Shaping a minibinder against a YafQ family toxin

An arginine stood out on the target's helical face, at the border between a run of basic side chains and a hydrophobic patch that reached an exposed strand edge. The target was a type II toxin-antitoxin system YafQ family toxin from Candidatus Peregrinibacteria, and the binder was an 81-residue helical miniprotein. Every structure and outcome here was computed, and none was measured in an assay.

Target sequence: MPAYTLILTKRFRKDIRKLQRSHYYDLRTLQEAIDTLAQGRQLSVQYRDHPLRGNLVGRRECHLAPDWLLVYRKCERTLVLILLRTGSHADVFSE

Starting binder: QPLSSEDLGIILQGKAIGSVDPEGAAEFARLMKDPKARRVFEAWLDDDDDDDARFPGEGSPEARALRRIYRRYLRLAAAKQ

Structure prediction before any mutation:
Amino acid sequence: MPAYTLILTKRFRKDIRKLQRSHYYDLRTLQEAIDTLAQGRQLSVQYRDHPLRGNLVGRRECHLAPDWLLVYRKCERTLVLILLRTGSHADVFSE
Amino acid sequence: QPLSSEDLGIILQGKAIGSVDPEGAAEFARLMKDPKARRVFEAWLDDDDDDDARFPGEGSPEARALRRIYRRYLRLAAAKQ
């Protein structure tokens, strides 16, 4: 079993469906990042994983590719990993 | 061959269920081998309905099975928070 309870938000599922339709992204990259986070391991430095600016709720982002973000929240107290958004900068921050 | 994008939703939802309910994840994996159940799940991914536990095609055995698995997952995940 993974170390973290994994939760996909409704918005994240919609983002996934958009990625599925585009056929542009190497989806193995997303899977590997999620697996790493769910196992409680740190992402390698190339992902530039960092907290979101002005973030009061503990959201983080990492870079799966030059214009491909993963936004998530990881609660170490309860061991819960919440996947919030994925997609281009424009898509993720236009909301 | 690159991984098909149509498998990603199944893979990630299976991982989410399995993070709290390995038996439910195994049942989900078996359902995803059935084309009828896959179509119900994929329609659910596209659904804008506010009720996450409502699968399209209510009344079908496939929709009921998915709903049961997903409701159990939600209950177990909520207990962790």
């Amino acid at each position: 079993m993974p170390a973290y309870t994994l939760i996909l938000t409704k918005r994240f599922r919609k983002d996934i469906r958009k990625l599925q339709r585009s056929h542009y992204y190497d989806l193995r990259t997303l899977q590997e990042a999620i697996d790493t986070l769910a196992q409680g391991r740190q992402l390698s430095v190339q992902y530039r994983d960092h907290p979101l600016r002005g973030n009061l709720v503990g959201r983080r982002e990492c870079h799966l590719a030059p214009d491909w973000l993963l936004v998530y929240r990881k609660c170490e107290r309860t061991l819960v990993l919440i996947l919030l958004r994925t997609g281009s900068h424009a898509d993720v921050f236009s909301e | 061959q690159p991984l098909s994008s149509e498998d990603l939703g199944i893979i990630l939802q299976g991982k989410a269920i399995g993070s709290v309910d390995p038996e439910g994840a195994a049942e989900f994996a078996r359902l995803m081998k059935d084309p009828k159940a896959r179509r119900v799940f994929e329609a659910w991914l596209d659904d804008d309905d506010d009720d996450d536990a409502r699968f399209p095609g209510e009344g079908s055995p496939e929709a009921r099975a998915l709903r049961r698995i997903y409701r159990r997952y939600l209950r177990l995940a909520a207990a962790k928070q």

The binder's first helix lay across the hydrophobic patch, while its third helix and the following acidic loop faced the basic residues. Each step mutated the reference, meaning the best design so far.

The first step was L12V/W44Q/L45Q. Binder Leu12 had nestled against target Phe12, Ile16 and Ile34, while Trp44 and Leu45 had leaned on target Arg13 and Arg17, respectively. Per the model, the mutations probably impaired recognition severely. No reliable pose emerged. Loss of nonpolar packing was a plausible cause, though no single mutation could be blamed.

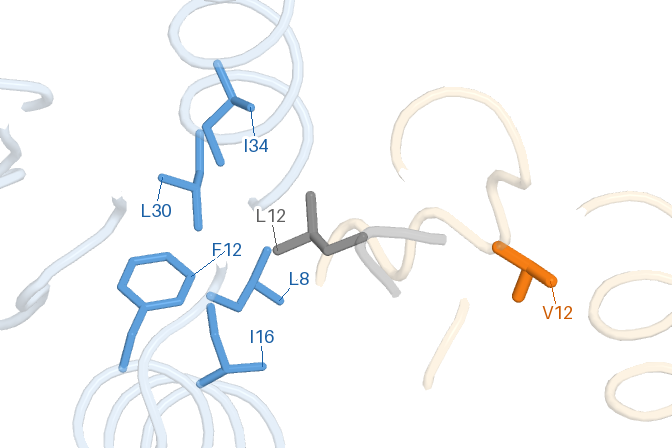
L12V laid onto the earlier pose, with the old side chain gray, the new one orange, and target Leu8, Phe12, Ile16, Leu30 and Ile34 blue. Dashes in these pictures mark polar contacts in a single prediction; the text counts only contacts that most of the models share.

Next, D52P replaced a loop aspartate that had formed a salt bridge with target Arg13. With this mutation, binding was predicted to go down. Proline made no lasting contact, and binder Asp50 paired with target Lys10. That new bridge apparently did not compensate for the lost one, or for proline's restriction of the backbone.

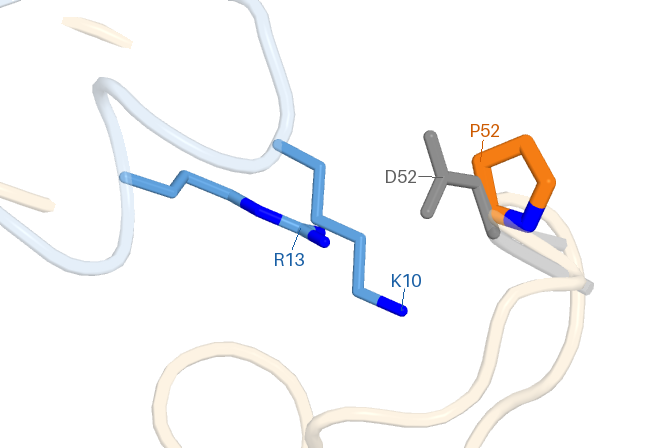
D52P with target Lys10 and Arg13.

A16L/D50E/K80R changed an alanine resting on target Leu6, an aspartate grazing target Lys10, and a lysine brushing target Thr5, Thr78 and Val80. Together, the mutations appeared to disfavor predicted binding strongly. The variant could not be placed with confidence. Crowding by leucine against the strand was one possible explanation.

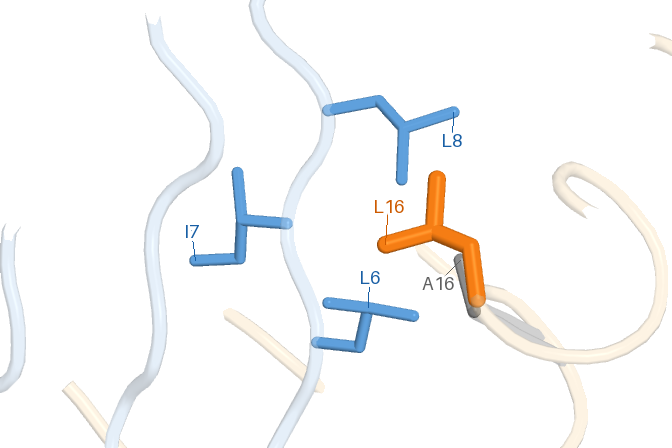
A16L laid onto the earlier pose, with target Leu6, Ile7 and Leu8.

Q13V/G18A/D47S altered residues with only glancing contacts: Gln13 with target Leu8 and Arg13, Gly18 with target Met1, and Asp47 with target Lys10. The complex was predicted to be more stable, and this variant became the reference. The new side chains made little contact themselves, but binder Leu45, Lys80 and Gln81 gained packing against target Arg13, Thr5 and Ile7, respectively. The benefit may have been indirect, perhaps because alanine supports a helix better than glycine does.

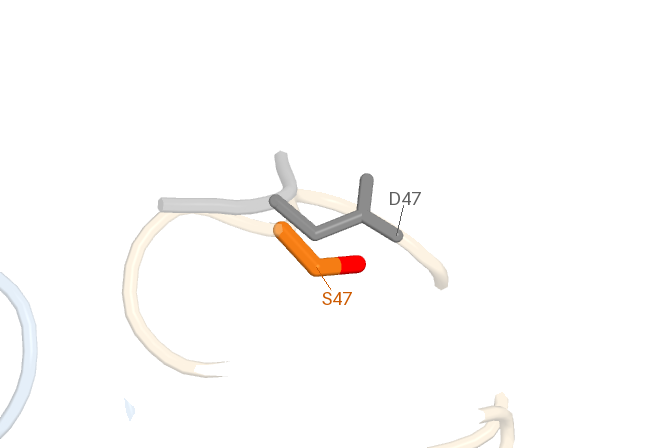
D47S, with no target residue close enough to be drawn.

In Q1F/G9V/D52W, Gln1 had skimmed target Arg28, Gly9 had skimmed target Gln20, and Asp52 had paired with target Arg13. Per the model, recognition probably stayed intact, and the reference was retained. Val9 packed against target Arg13 and Ile16, and the Phe1 backbone hydrogen-bonded to target Arg28, but Trp52 found no steady partner. The gains may have offset the missing salt bridge.

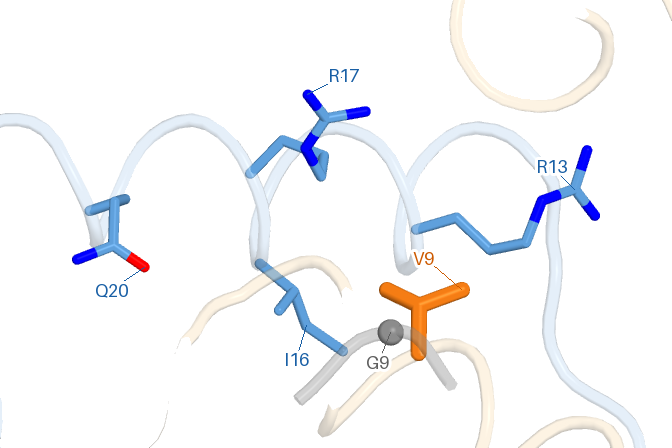
G9V with target Arg13, Ile16, Arg17 and Gln20.

D50E was then applied alone, at the aspartate on the fringe of target Lys10. Binding was predicted to stay flat. Glutamate kept the same charge and the same faint contact. This suggested that the loss with A16L/D50E/K80R had arisen mainly from one or both of its other mutations.

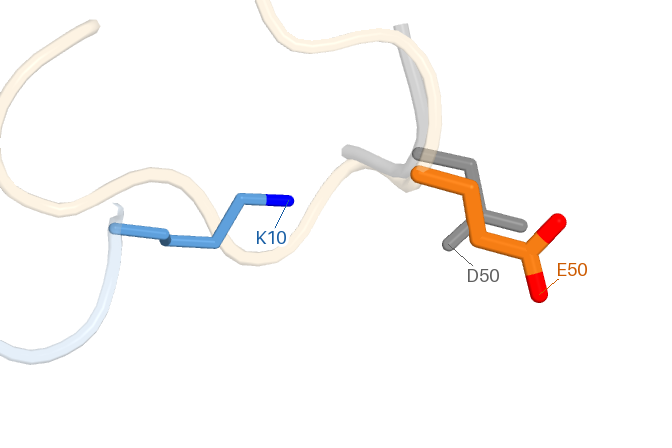
D50E with target Lys10.

S4L/E6L/S47D changed Ser4, which had no steady contact, Glu6, which grazed target Gln20, and Ser47, which grazed target Arg13 and Lys14. As a set, the mutations appeared binding-neutral in the model and were not kept. Leu4 packed against target Gln20, while Leu6 and Asp47 remained marginal. Restoring the aspartate at no net cost hinted that D47S had not driven the earlier gain.

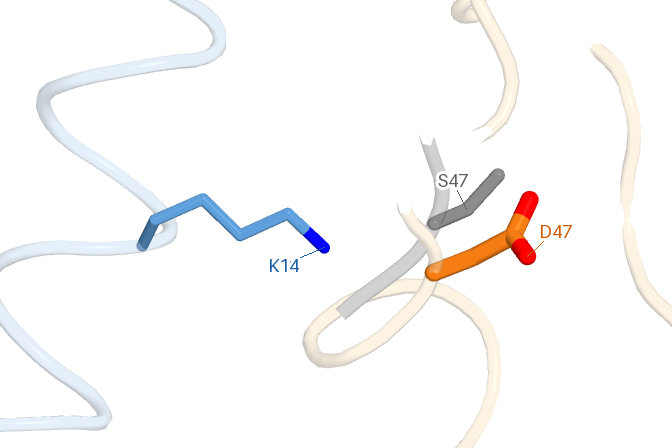
S47D with target Lys14.

A16W put the largest side chain in place of the alanine against target Leu6. The complex was predicted to be far less stable. Tryptophan packed against target Leu6, Ile7 and Leu8 and hydrogen-bonded to the backbone of that Leu6, yet binder Lys80 and Gln81 lost their hold on the target's strands. The ring probably displaced the binder's C-terminal end. A residue can gain contacts at the expense of the interface around it.

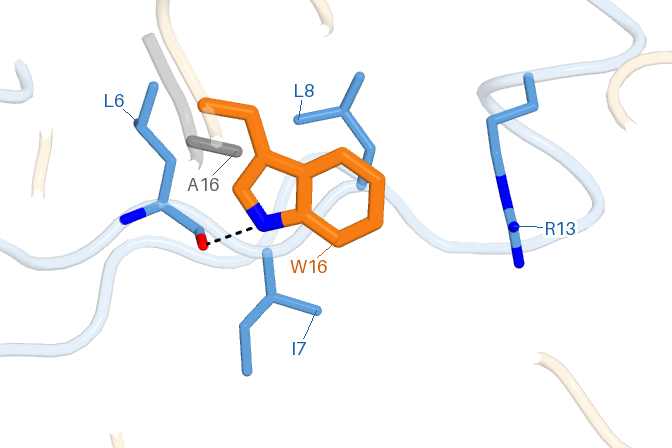
A16W with target Leu6, Ile7, Leu8 and Arg13.

A16W/S19Y/L45Y combined that tryptophan with two tyrosines. Ser19 had touched target Thr5 and hydrogen-bonded to the backbone of target Leu6, and Leu45 had lain against target Arg13 and Arg17. Per the model, recognition was probably greatly impaired. No trustworthy pose was found. A16W could have accounted for the loss by itself, so little was learned about the tyrosines.

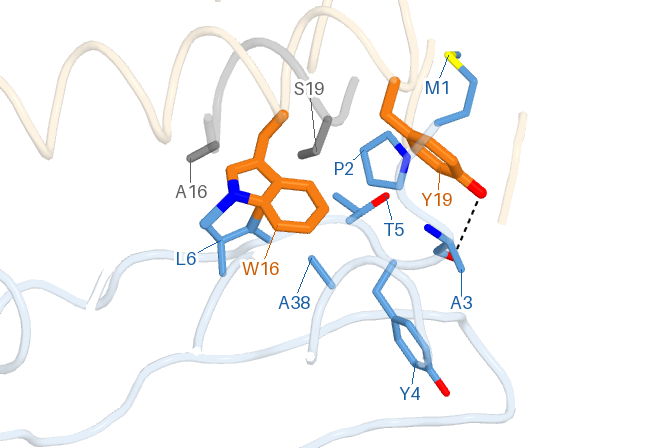
S19Y and A16W with target residues including Tyr4, Thr5, Leu6 and Ala38.

Q1S/S5T/D50E came next. Ser5 had packed against and hydrogen-bonded to target Gln20, while Gln1 and Asp50 had only brushed target Arg28 and Lys10. Binding was predicted to go up, and all three mutations entered the reference. Binder Thr5 still bonded to target Gln20 and now also packed against target Ile16, Leu19 and Leu27, and the Ser1 backbone bonded to target Arg28. Threonine's extra methyl group plausibly suited the hydrophobic patch, although its effect was never isolated.

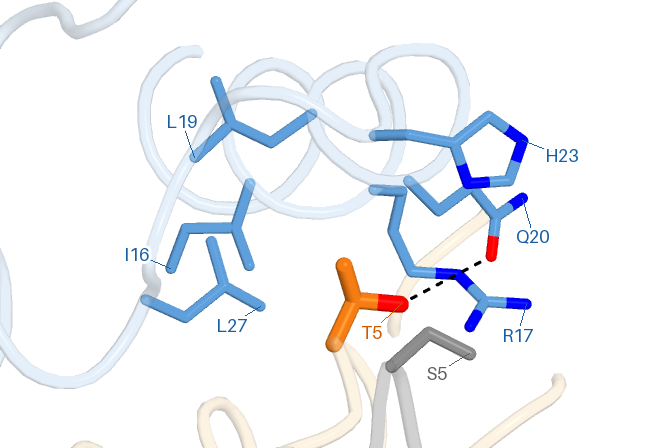
S5T with target Ile16, Arg17, Leu19, Gln20, His23 and Leu27.

S47Q lengthened a loop residue that scarcely reached target Lys10 and Lys14. Taken on its own, it appeared neutral for predicted binding. Glutamine merely grazed target Lys14, as would be expected of a side chain facing mostly solvent.

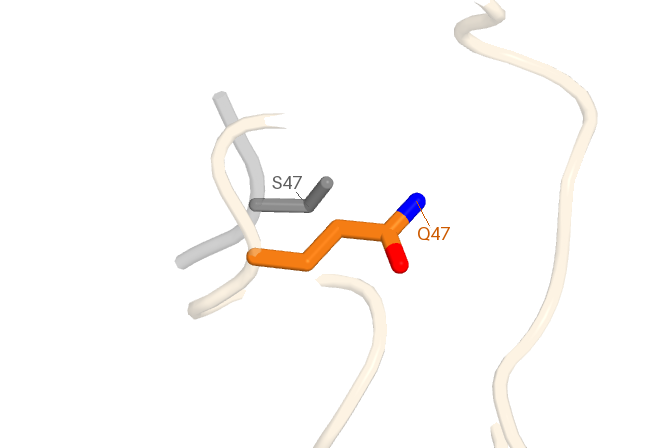
S47Q, with no target residue near enough to be shown.

K15R exchanged the lysine that formed a salt bridge with target Asp35. The modelled complex was about as stable as before, so lysine stayed. Arginine made the same bridge, suggesting that either positive side chain could serve.

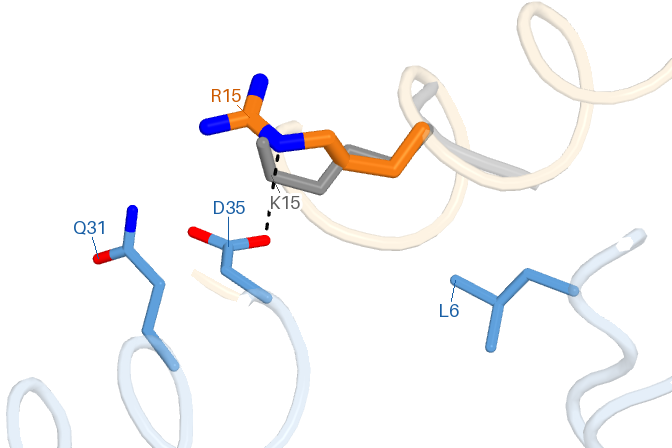
K15R with target Leu6, Gln31 and Asp35.

P22F replaced a proline in the binder's second helix that rested on target Met1. Per the model, it probably left recognition intact. Phenylalanine made no persistent contact, so the touch on the target's N-terminus had likely contributed little.

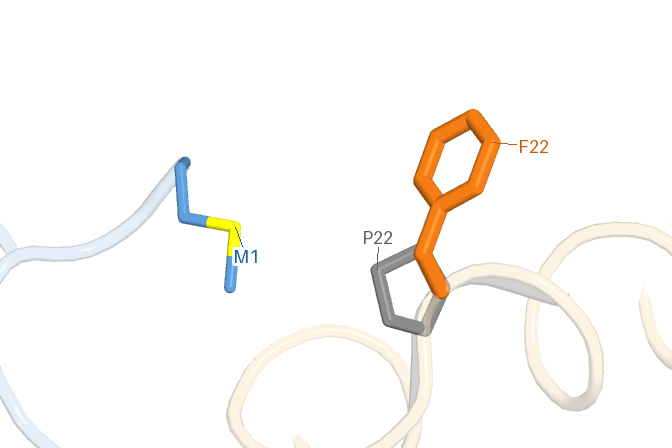
P22F with target Met1.

L8V/S19Q/Q81A spanned the interface. Binder Leu8 had packed against target Leu27 and Gln31, Ser19 had met target Pro2, Thr5 and Leu6, and Gln81 had covered target Ile7 and Val80. Binding was predicted to fall sharply. Val8 touched target Ile16 and Leu27, and Gln19 bonded to the backbone of target Tyr4 and Leu6, but Ala81 hardly reached the target. Binder Thr5 also lost its packing on target Ile16 and its bond to target Gln20. Shortening two side chains while lengthening another may have shifted the binder's seating.

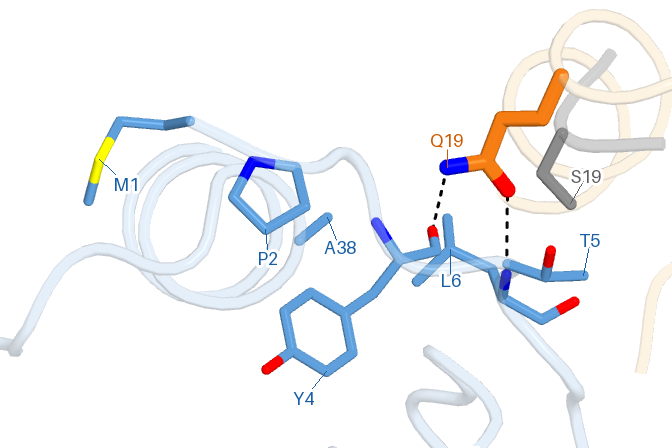
S19Q with target residues including Pro2, Tyr4, Thr5 and Leu6.

In L3Y/I11Q/Q81M, Leu3 had lain against target Leu27 and Arg28, Ile11 against target Gln31, and Gln81 against target Ile7 and Val80. The combination appeared to disfavor binding in the model. Met81 preserved its predecessor's packing and Gln11 hydrogen-bonded to target Gln31, but Tyr3 held no steady contact, and binder Thr5 loosened as in the previous step. Disturbed packing near the binder's N-terminus was a likely cause.

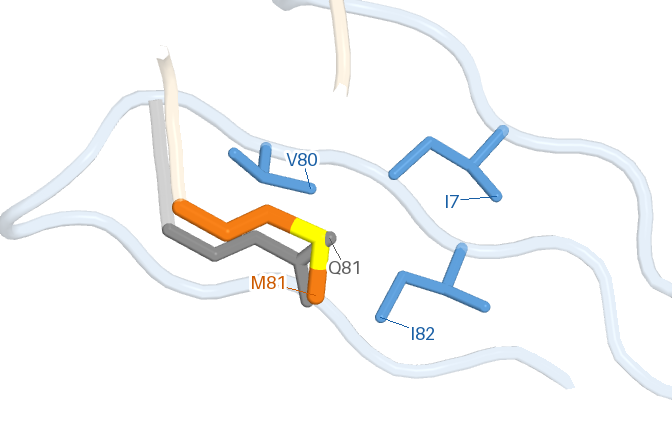
Q81M with target Ile7, Val80 and Ile82.

D46Y/D48Q/Y70F replaced aspartates paired with target Arg17 and Lys14, respectively, and a tyrosine lightly touching target Leu8 and Arg13. The complex was predicted to be much less stable. Both salt bridges vanished, Tyr46 only skimmed target Arg17, and Gln48 and Phe70 had no stable partners. Weaker charge complementarity was the simplest explanation, though the missing hydroxyl at binder position 70 could also have mattered.

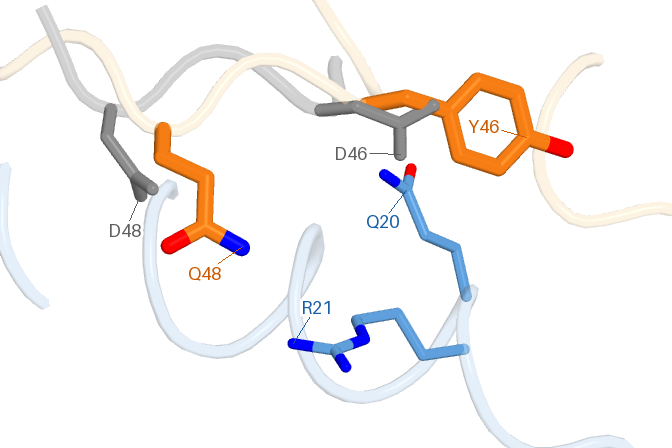
D46Y and D48Q, with the old binder laid onto the new pose, beside target Gln20 and Arg21.

G9L added a side chain at a first-helix glycine that had no steady target contact. Per the model, it probably enhanced recognition, and it joined the reference. Leu9 packed against target Arg13, Ile16 and Arg17, while binder Tyr70 gained a hydrogen bond to target Arg13 and the Ser47 backbone gained one to target Lys14. Leucine probably filled a gap lined by isoleucine and the nonpolar stems of the arginines, and it may also have steadied the helix. Valine had made similar contacts there, alongside mutations that could have masked a benefit.

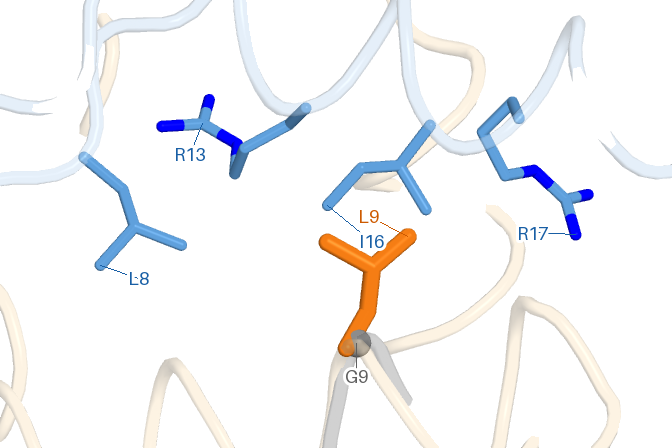
G9L with target Leu8, Arg13, Ile16 and Arg17.

The best design overall therefore carried Q1S/S5T/G9L/Q13V/G18A/D47S/D50E. It was predicted to bind far better than the starting design, with a confidently modelled interface.

Final binder: SPLSTEDLLIILVGKAIASVDPEGAAEFARLMKDPKARRVFEAWLDSDDEDDARFPGEGSPEARALRRIYRRYLRLAAAKQ

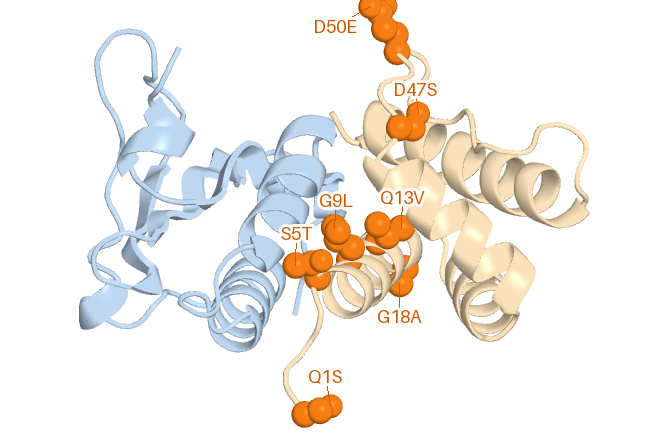
The whole final complex, with the target pale blue, the binder pale orange, and side chains that differ from the start as orange spheres.

The predictions favored a first helix that fitted closely onto the target's hydrophobic patch around Ile16, Leu27 and Ile34, with threonine at binder position 5 and leucines at 8, 9 and 12, flanked by another leucine at 3. Only the leucine at 9 was shown to help on its own. At the strand edge, they favored small residues, binder Ala16 and Ser19, with that serine and binder Tyr73 bonding to the backbone of target Leu6. Binder position 81 reached target Ile7 and Val80 when it carried a long side chain.

Around this core, the predictions favored complementary charge: binder Asp46, Asp48 and Asp52 opposite target Arg17, Lys14 and Arg13, and lysine or arginine at binder position 15 opposite target Asp35. Binder Trp44 and Leu45 added packing against the target's arginines, while positions 22, 47 and 50 tolerated the substitutions tried. The models argued against bulk at binder position 16 and proline at 52. On the less direct evidence of combined mutations, they also argued against trimming the core leucines, making positions 44 and 45 polar, or neutralizing the aspartates at 46 and 48.